# Reshaping a two-helix minibinder against an N-acetyltransferase domain

One leucine stands out at this site: it sits on a helix of the target, and side chains from both helices of the binder converge on it. The target is an N-acetyltransferase domain-containing protein from the fungal group leotiomyceta, and the binder is a 64-residue minibinder. All structures and binding effects here are computed, not measured at the bench.

Target sequence: MDIRVLTSADLPLIQHANLENLPENYFLKYYLYHALSWPQLSYVAVDVSRPKKNPYEYPKIVGYVLAKMEEEPTDGVQHGHITSLSVMRTHRRLGIAEKLMRQSQLAMVETFQAKYVSLHVRVSNAAARHLYEDTLGFKNEKTESKYYADGEDAFCMRLDLDEIKAQVDKAIEDEADEHDDEGDAVGEVGRDPEADKKKKKIKVAVGRGLGVGALVEKDESKH

Starting binder: RRRWSEEERAELKEVAMSFFRRKARQGQAGEAIERVVEVLYGLMFSPEEVEEMLDMMEEYLASQ

Folding the sequences together gives this model.
């Protein structure tokens, strides 16, 4: 399973796979707003269990997460928000939602210095609440009355990103330690340390984005 | 292949213009233009439609 940044070319594939949890016109509008404003925060899961027979074969998208930063935080604290998350029924229980959420959370920390991430989930959606609370460590912060258009209440849940921040900081330190490759025990030809410094400025890899969330809960009722 | 309705296309253009105006007010018009163009082509908008949006964005900047 490969997790990568969601791009506009993925939209038709997500729609053909019936992955969107939002009304079709709302999904397109939400995607475009998120992709324009926070291109780093949204991800797709691609099933790579079979090699492509040619490079022109379309990717098999089996899940996505749509995420943003809160633009006017009332508490003055930079934080992210998960707008939508979906995983194909045939691919659930494989940790895909978890990986999607993790990639998004890492990107929130790396790019925007987010302190926490929030989301809303229907009080009736026990499976999603179990995932957020028990697997991902989200805490219920409050209940918002009649949050959804049909009048259902939502739990507003929050996850502090301190552990993700520590992972990002460690990854940056580990890349800085690549100076051990000036290794010296072996062929001591001059290394260009300035090339190494330039590479380290862009680092970080693996930590791009995480995934999990309101698999069937989305923010369509609130825009 | 992927066909957006006229209503969908109009809504997408308005979202893109709203994003652009916000970024332009923040002094980031150049980056915003590049983002809008890239995304519209990824959504299979025609070059003619992208050119129309470029004209609208330029007109907005000239009016500021």
């Amino acid at each position: 399973m490969d997790i990568r940044v969601l791009t506009s070319a993925d939209l038709p594939l997500i729609q053909h796979a019936n992955l969107e949890n939002l009304p079709e016109n709302y999904f397109l509008k939400y995607y475009l707003y998120h992709a324009l404003s926070w291109p780093q925060l949204s991800y797709v899961a691609v099933d790579v269990s079979r090699p492509k027979k040619n490079p022109y074969e379309y990717p098999k998208i089996v899940g996505y997460v749509l995420a943003k930063m809160e633009e006017e935080p009332t508490d003055g604290v930079q934080h992210g928000h998960i707008t939508s998350l979906s995983v194909m029924r045939t691919h659930r229980r494989l940790g895909i939602a978890e990986k999607l959420m993790r990639q998004s959370q890492l990107a929130m920390v790396e790019t925007f210095q987010a302190k926490y991430v929030s989301l809303h989930v229907r009080v009736s959606n026990a499976a999603a609440r179990h995932l957020y609370e028990d697997t991902l460590g989200f805490k219920n912060e409050k209940t918002e009355s009649k949050y959804y258009a049909d009048g259902e209440d939502a739990f507003c849940m929050r996850l502090d990103l301190d552990e993700i921040k520590a992972q990002v900081d460690k990854a940056i330190e580990d890349e800085a330690d690549e100076h051990d490759d000036e290794g010296d025990a072996v062929g001591e030809v001059g290394r260009d340390p300035e090339a190494d410094k330039k590479k380290k400025k862009i680092k970080v890899a693996v930590g791009r984005g995480l995934g999990v969330g309101a698999l069937v809960e989305k923010d369509e009722s609130k825009h | 292949r992927r066909r957006w309705s006229e209503e969908e296309r109009a809504e997408l253009k308005e979202v893109a213009m709203s994003f652009f105006r916000r970024k332009a007010r923040q002094g980031q018009a150049g980056e915003a233009i590049e983002r809008v163009v890239e995304v519209l082509y990824g959504l299979m908008f025609s070059p003619e439609e992208v050119e129309e949006m470029l004209d609208m964005m330029e007109e907005y900047l000239a009016s500021q």

That leucine is the target's Leu32. Each design applies one or more swaps to the incumbent, the best binder so far.

## R2H

The binder's Arg2, in the N-terminal loop, lies against the target's Pro12 and forms a salt bridge with its Glu24. Set against the incumbent, the R2H variant is predicted to bind tighter, and the swap is carried forward. His2 has no consistent partner in this model, so the contacts do not explain the gain.

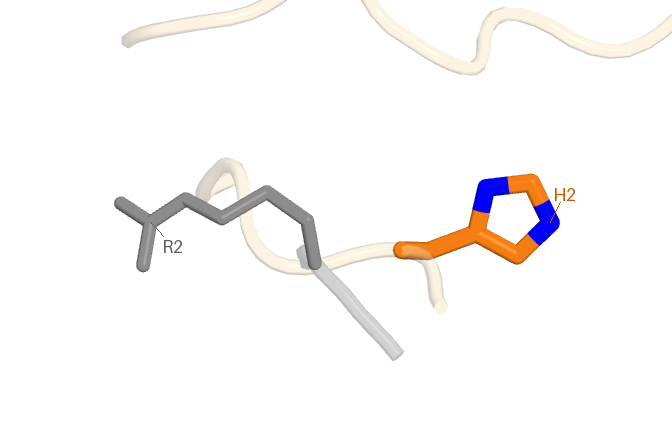
R2H, with the old binder laid onto the new pose, the old side chain gray and the new one orange; target residues, blue in close-ups, are too distant to be drawn here. The close-ups each come from a single predicted structure, whose polar contacts are dashed; only those that persist from model to model count as bonds in the text.

## R35Q

Arg35, on binder helix 2, rests on the target's Leu36 and Pro39. The R35Q variant looks like a worse binder than the incumbent in the prediction, so arginine stays. Glutamine hydrogen-bonds to the backbone of target Leu36 and the pose shifts; that bond apparently cannot replace arginine's packing.

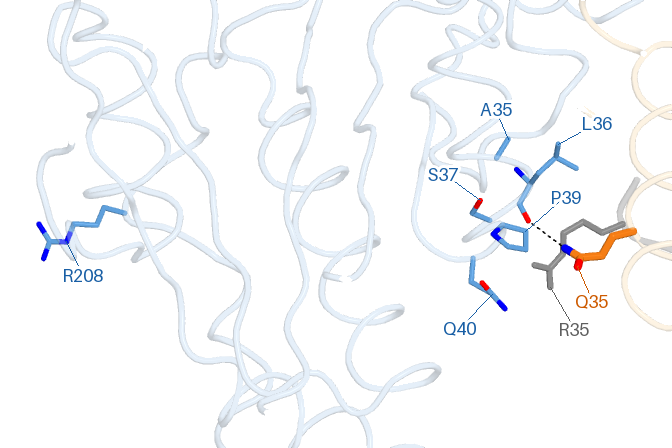
R35Q beside target Leu36, Ser37, Pro39 and Gln40.

## G42A

Gly42, on binder helix 2, only grazes the target's Ser8 and Ala9. Were the binder to take on G42A, the expected result would be a loss of binding, and the swap is dropped. The variant cannot be placed reliably on the target, which leaves the cost of the added methyl unexplained.

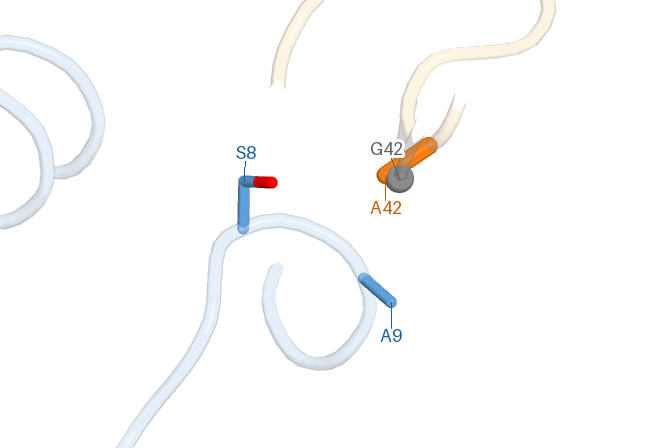
G42A beside target Ser8 and Ala9.

## E31I

Glu31, on binder helix 2, makes no lasting contact with the target. According to the prediction, E31I makes the binder no better or worse at holding on, and the incumbent stands. The pose shifts, bringing binder Glu8 near the like-charged target Glu24. Isoleucine finds no regular partner either, probably why so different a side chain matters so little.

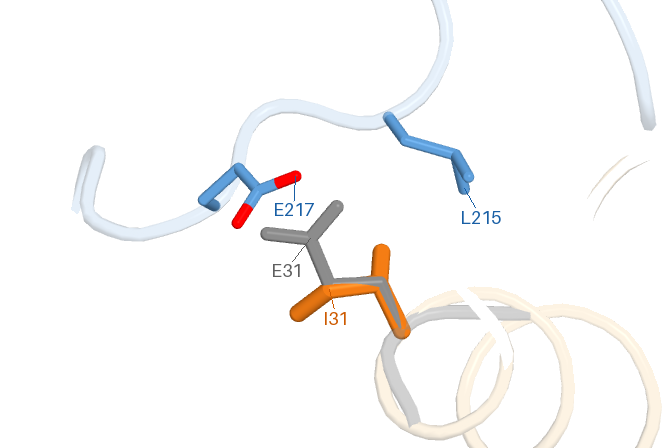
E31I with target Leu215 and Glu217, the old binder laid onto the new pose.

## R35K

This swap keeps the positive charge of binder Arg35, which leans on target Leu36 and Pro39. Following R35K, the modelled complex is less stable, and arginine is retained. No dependable pose emerges. Since glutamine and lysine both fall short, I suspect the position needs arginine's reach or flat guanidinium group, beyond polarity or charge alone.

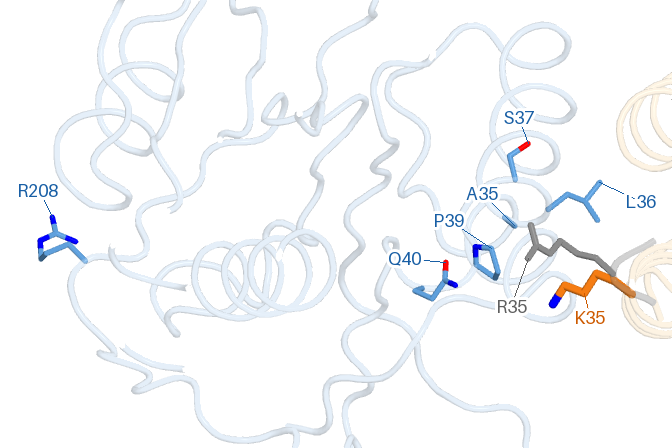
R35K beside target Leu36, Ser37, Pro39 and Gln40.

## L12V

Leu12, on binder helix 1, nestles against the target's Leu28 and Leu32. L12V registers as essentially no change in predicted binding and is not adopted. Valine reaches both leucines, although binder Leu43 loses touch with target Leu11. Either aliphatic side chain seems able to cover this hydrophobic patch.

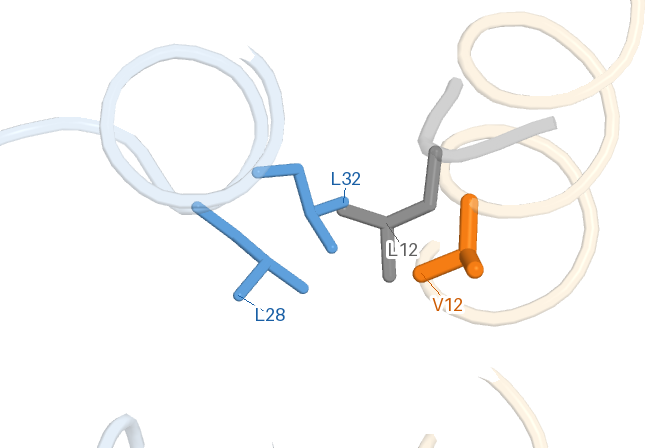
L12V against target Leu28 and Leu32.

## E8M

Glu8, on binder helix 1, lies against the target's Leu28. Side by side, the E8M variant and the incumbent are predicted to bind about the same, so glutamate stays. In a shifted pose, methionine touches target Glu24, Asn25 and Leu28, and binder Leu12 picks up target Lys29. A broader contact need not be a more favorable one.

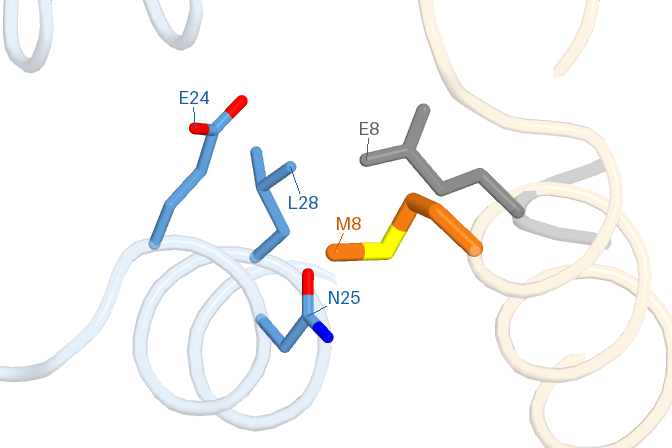
E8M with target Glu24, Asn25 and Leu28.

## E38D

Glu38, on binder helix 2, just brushes the target's Ser8. As modelled, the E38D variant looks like neither a better nor a worse binder, and it is set aside. Aspartate brushes the same serine, while a shift in pose brings binder Glu8 near target Glu24. Neither acid at position 38 appears to contribute much.

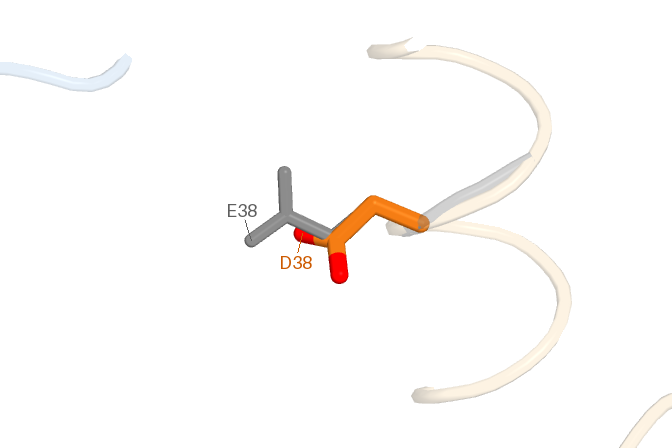
E38D, the old binder laid onto the new pose, with no target residue near enough to draw.

## V39A

Val39, on binder helix 2, contacts the target's Ser8 and Leu36 and makes a backbone hydrogen bond to that serine. Giving the binder V39A brings a large improvement in predicted binding, and this design becomes the incumbent.

Alanine keeps the hydrogen bond and gives up the packing, while binder Arg22 gains a hydrogen bond to target Tyr33. My reading is that the branched valine is too bulky here, and that trimming it lets both helices seat better.

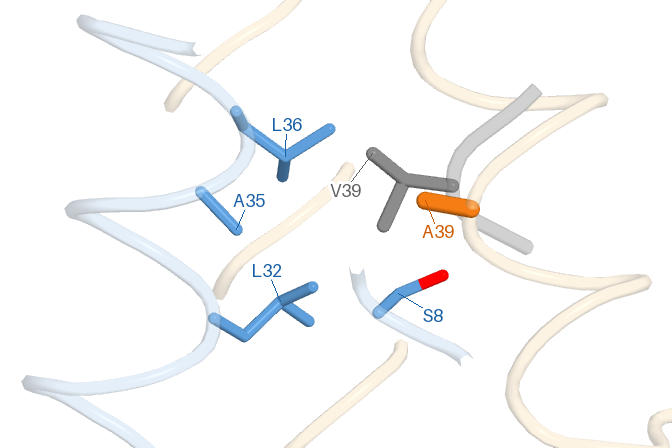
V39A among target Ser8, Leu32, Ala35 and Leu36.

## V15P/L43P

Val15, on binder helix 1, fits against target Lys29, Leu32 and Tyr33; Leu43, on binder helix 2, meets target Ser8, Leu11 and Leu32. The prediction has V15P/L43P making the binder far worse at holding the target, and the pair is discarded. There is no credible pose. Proline lacks the amide hydrogen a helix relies on, so either swap could distort the backbone as well as spoil hydrophobic packing.

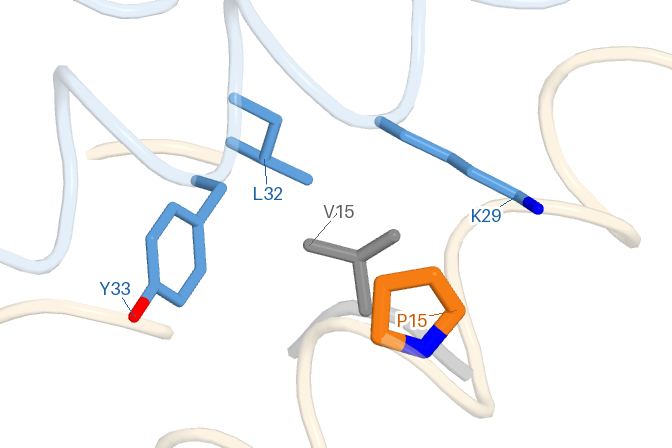
V15P with target Lys29, Leu32 and Tyr33, the variant laid onto the earlier design's pose.

## E8W/F19A

On binder helix 1, Glu8 touches target Leu28, and Phe19 covers target Leu36 and Ser37. Following E8W/F19A, the complex is predicted to be less stable, and neither swap is kept.

Tryptophan merely skims target Lys29, while alanine sits against target Tyr33 and Leu36. The pose moves, gaining a salt bridge from binder Glu11 to target Lys29 but losing, among other contacts, the bond from binder Arg22 to target Tyr33. Removing the phenyl ring is a plausible cause, though the two swaps cannot be separated.

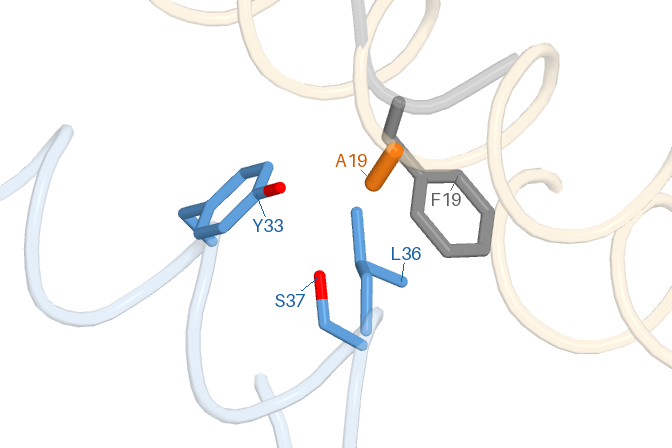
F19A beside target Tyr33, Leu36 and Ser37.

## R22L/R35H

Arg22, on binder helix 1, lies along target Tyr33, hydrogen-bonds to it and to target Ser37, and forms a salt bridge with target Glu71. Binder Arg35 rests on target Pro39. R22L/R35H goes down as a large regression in predicted binding, and both arginines stay.

In the shifted pose, leucine hardly reaches target Tyr33, and histidine only grazes target Leu36 and Pro39. Leucine cannot sustain the polar network, which probably hurts, but other replacements at position 35 are costly on their own.

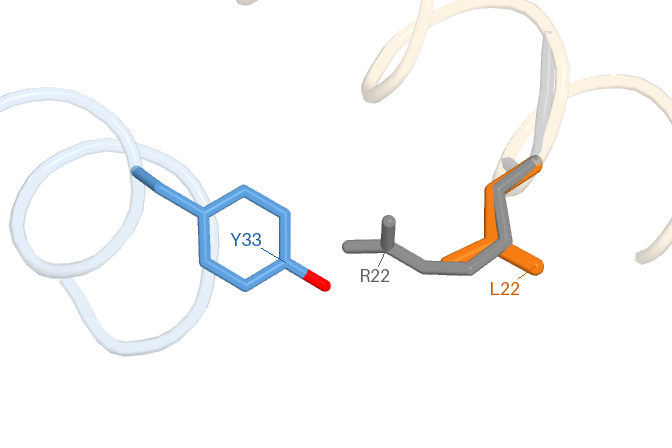
R22L with target Tyr33, the old binder laid onto the new pose.

## R22Q/A39L

Binder Arg22 ties together target Tyr33, Ser37 and Glu71, while binder Ala39 has its backbone hydrogen bond to target Ser8. Compared with the incumbent, the R22Q/A39L variant is predicted to bind far more weakly and is dropped. It finds no reliable placement. Glutamine cannot form a salt bridge, and leucine adds bulk where alanine outperforms valine; either could be responsible.

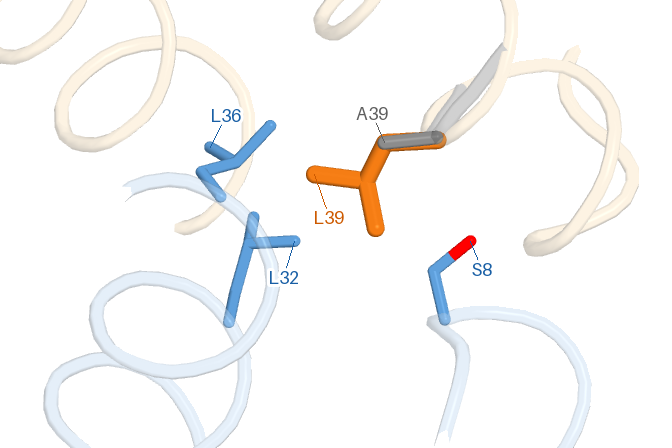
A39L with target Ser8, Leu32 and Leu36, the variant laid onto the earlier design's pose.

## E8L/V36P

Binder Glu8 contacts target Leu28, and Val36, on binder helix 2, lightly touches the target's Leu36. The E8L/V36P variant looks like a far worse binder in the calculation, so the incumbent stands. Its pose is too uncertain to read. Because position 8 tolerates methionine, I suspect the mid-helix proline, although it is not tested alone.

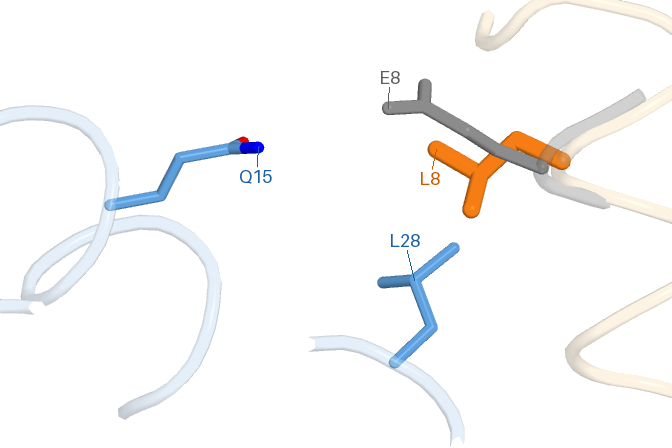
E8L with target Gln15 and Leu28, the variant laid onto the earlier design's pose.

## K23R/G42Q

Lys23, on binder helix 1, has no persistent partner, and binder Gly42 sits just within reach of target Ser8 and Ala9. With K23R/G42Q, the expected result is an improvement in binding, and both swaps are carried forward.

Arginine hydrogen-bonds to the backbone of target Ser37. Glutamine bonds to the backbone of target Ser8 and lies against that residue and target Ala9. Binder Phe19 gains contact with target Tyr33, while the hydrogen bonds from binder Arg22 to target Tyr33 and binder Ala39 to target Ser8 disappear. Long polar side chains reaching the target's backbone may explain the gain, but neither swap can claim it alone. Since glutamine fits, simple crowding is an unlikely explanation for G42A.

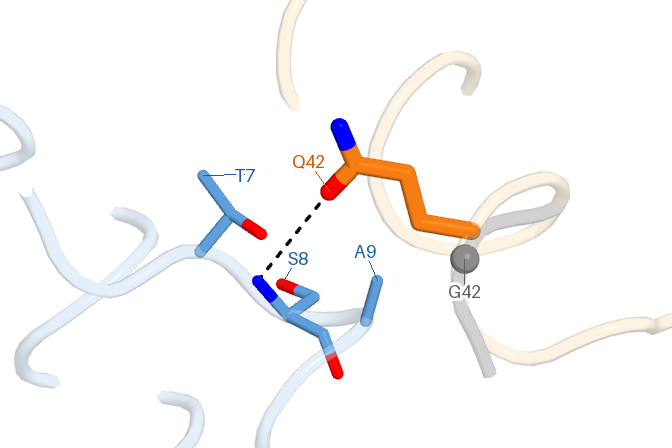
G42Q beside target Thr7, Ser8 and Ala9.

## R2H/K23R/V39A/G42Q

The best design overall carries these four swaps. It is predicted to bind far better than the start, with a confidently modelled interface.

Final binder: RHRWSEEERAELKEVAMSFFRRRARQGQAGEAIERVVEALYQLMFSPEEVEEMLDMMEEYLASQ

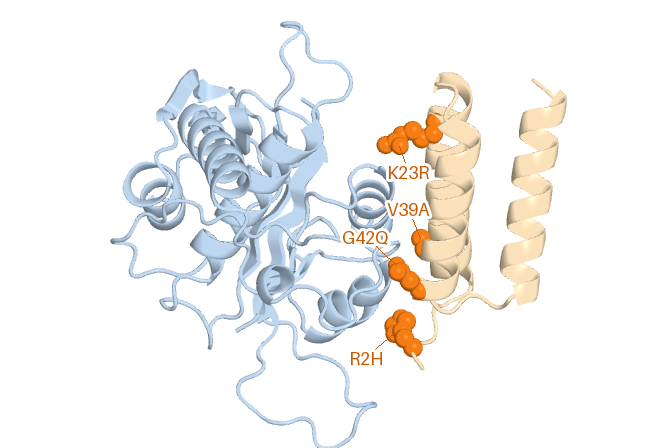
The whole final complex, with the target pale blue, the binder pale orange and the side chains changed from the start as orange spheres.

The predictions favor a hydrophobic center in which binder Trp4, Leu12, Val15, Phe19 and Leu43 cover the target's Leu11, Leu28, Leu32, Tyr33 and Leu36. Binder position 12 also accepts valine, and position 39 does best with a small alanine, the largest gain from a single swap.

Around that center, they favor long polar side chains on the binder: Arg22 for target Glu71, Arg35 for target Pro39 and the nearby backbone, and Arg23 with Gln42, supported only as a pair, for the backbone at target Ser37 and Ser8. Histidine is preferred to arginine at binder position 2, where it ends up against target Pro12, while the single swaps at 8, 31 and 38 make little difference. The models argue against replacing binder Arg35 or putting alanine at 42 and, on the evidence of paired swaps, against helical prolines, leucine at 39, and removing the ring at 19 or the charge at 22.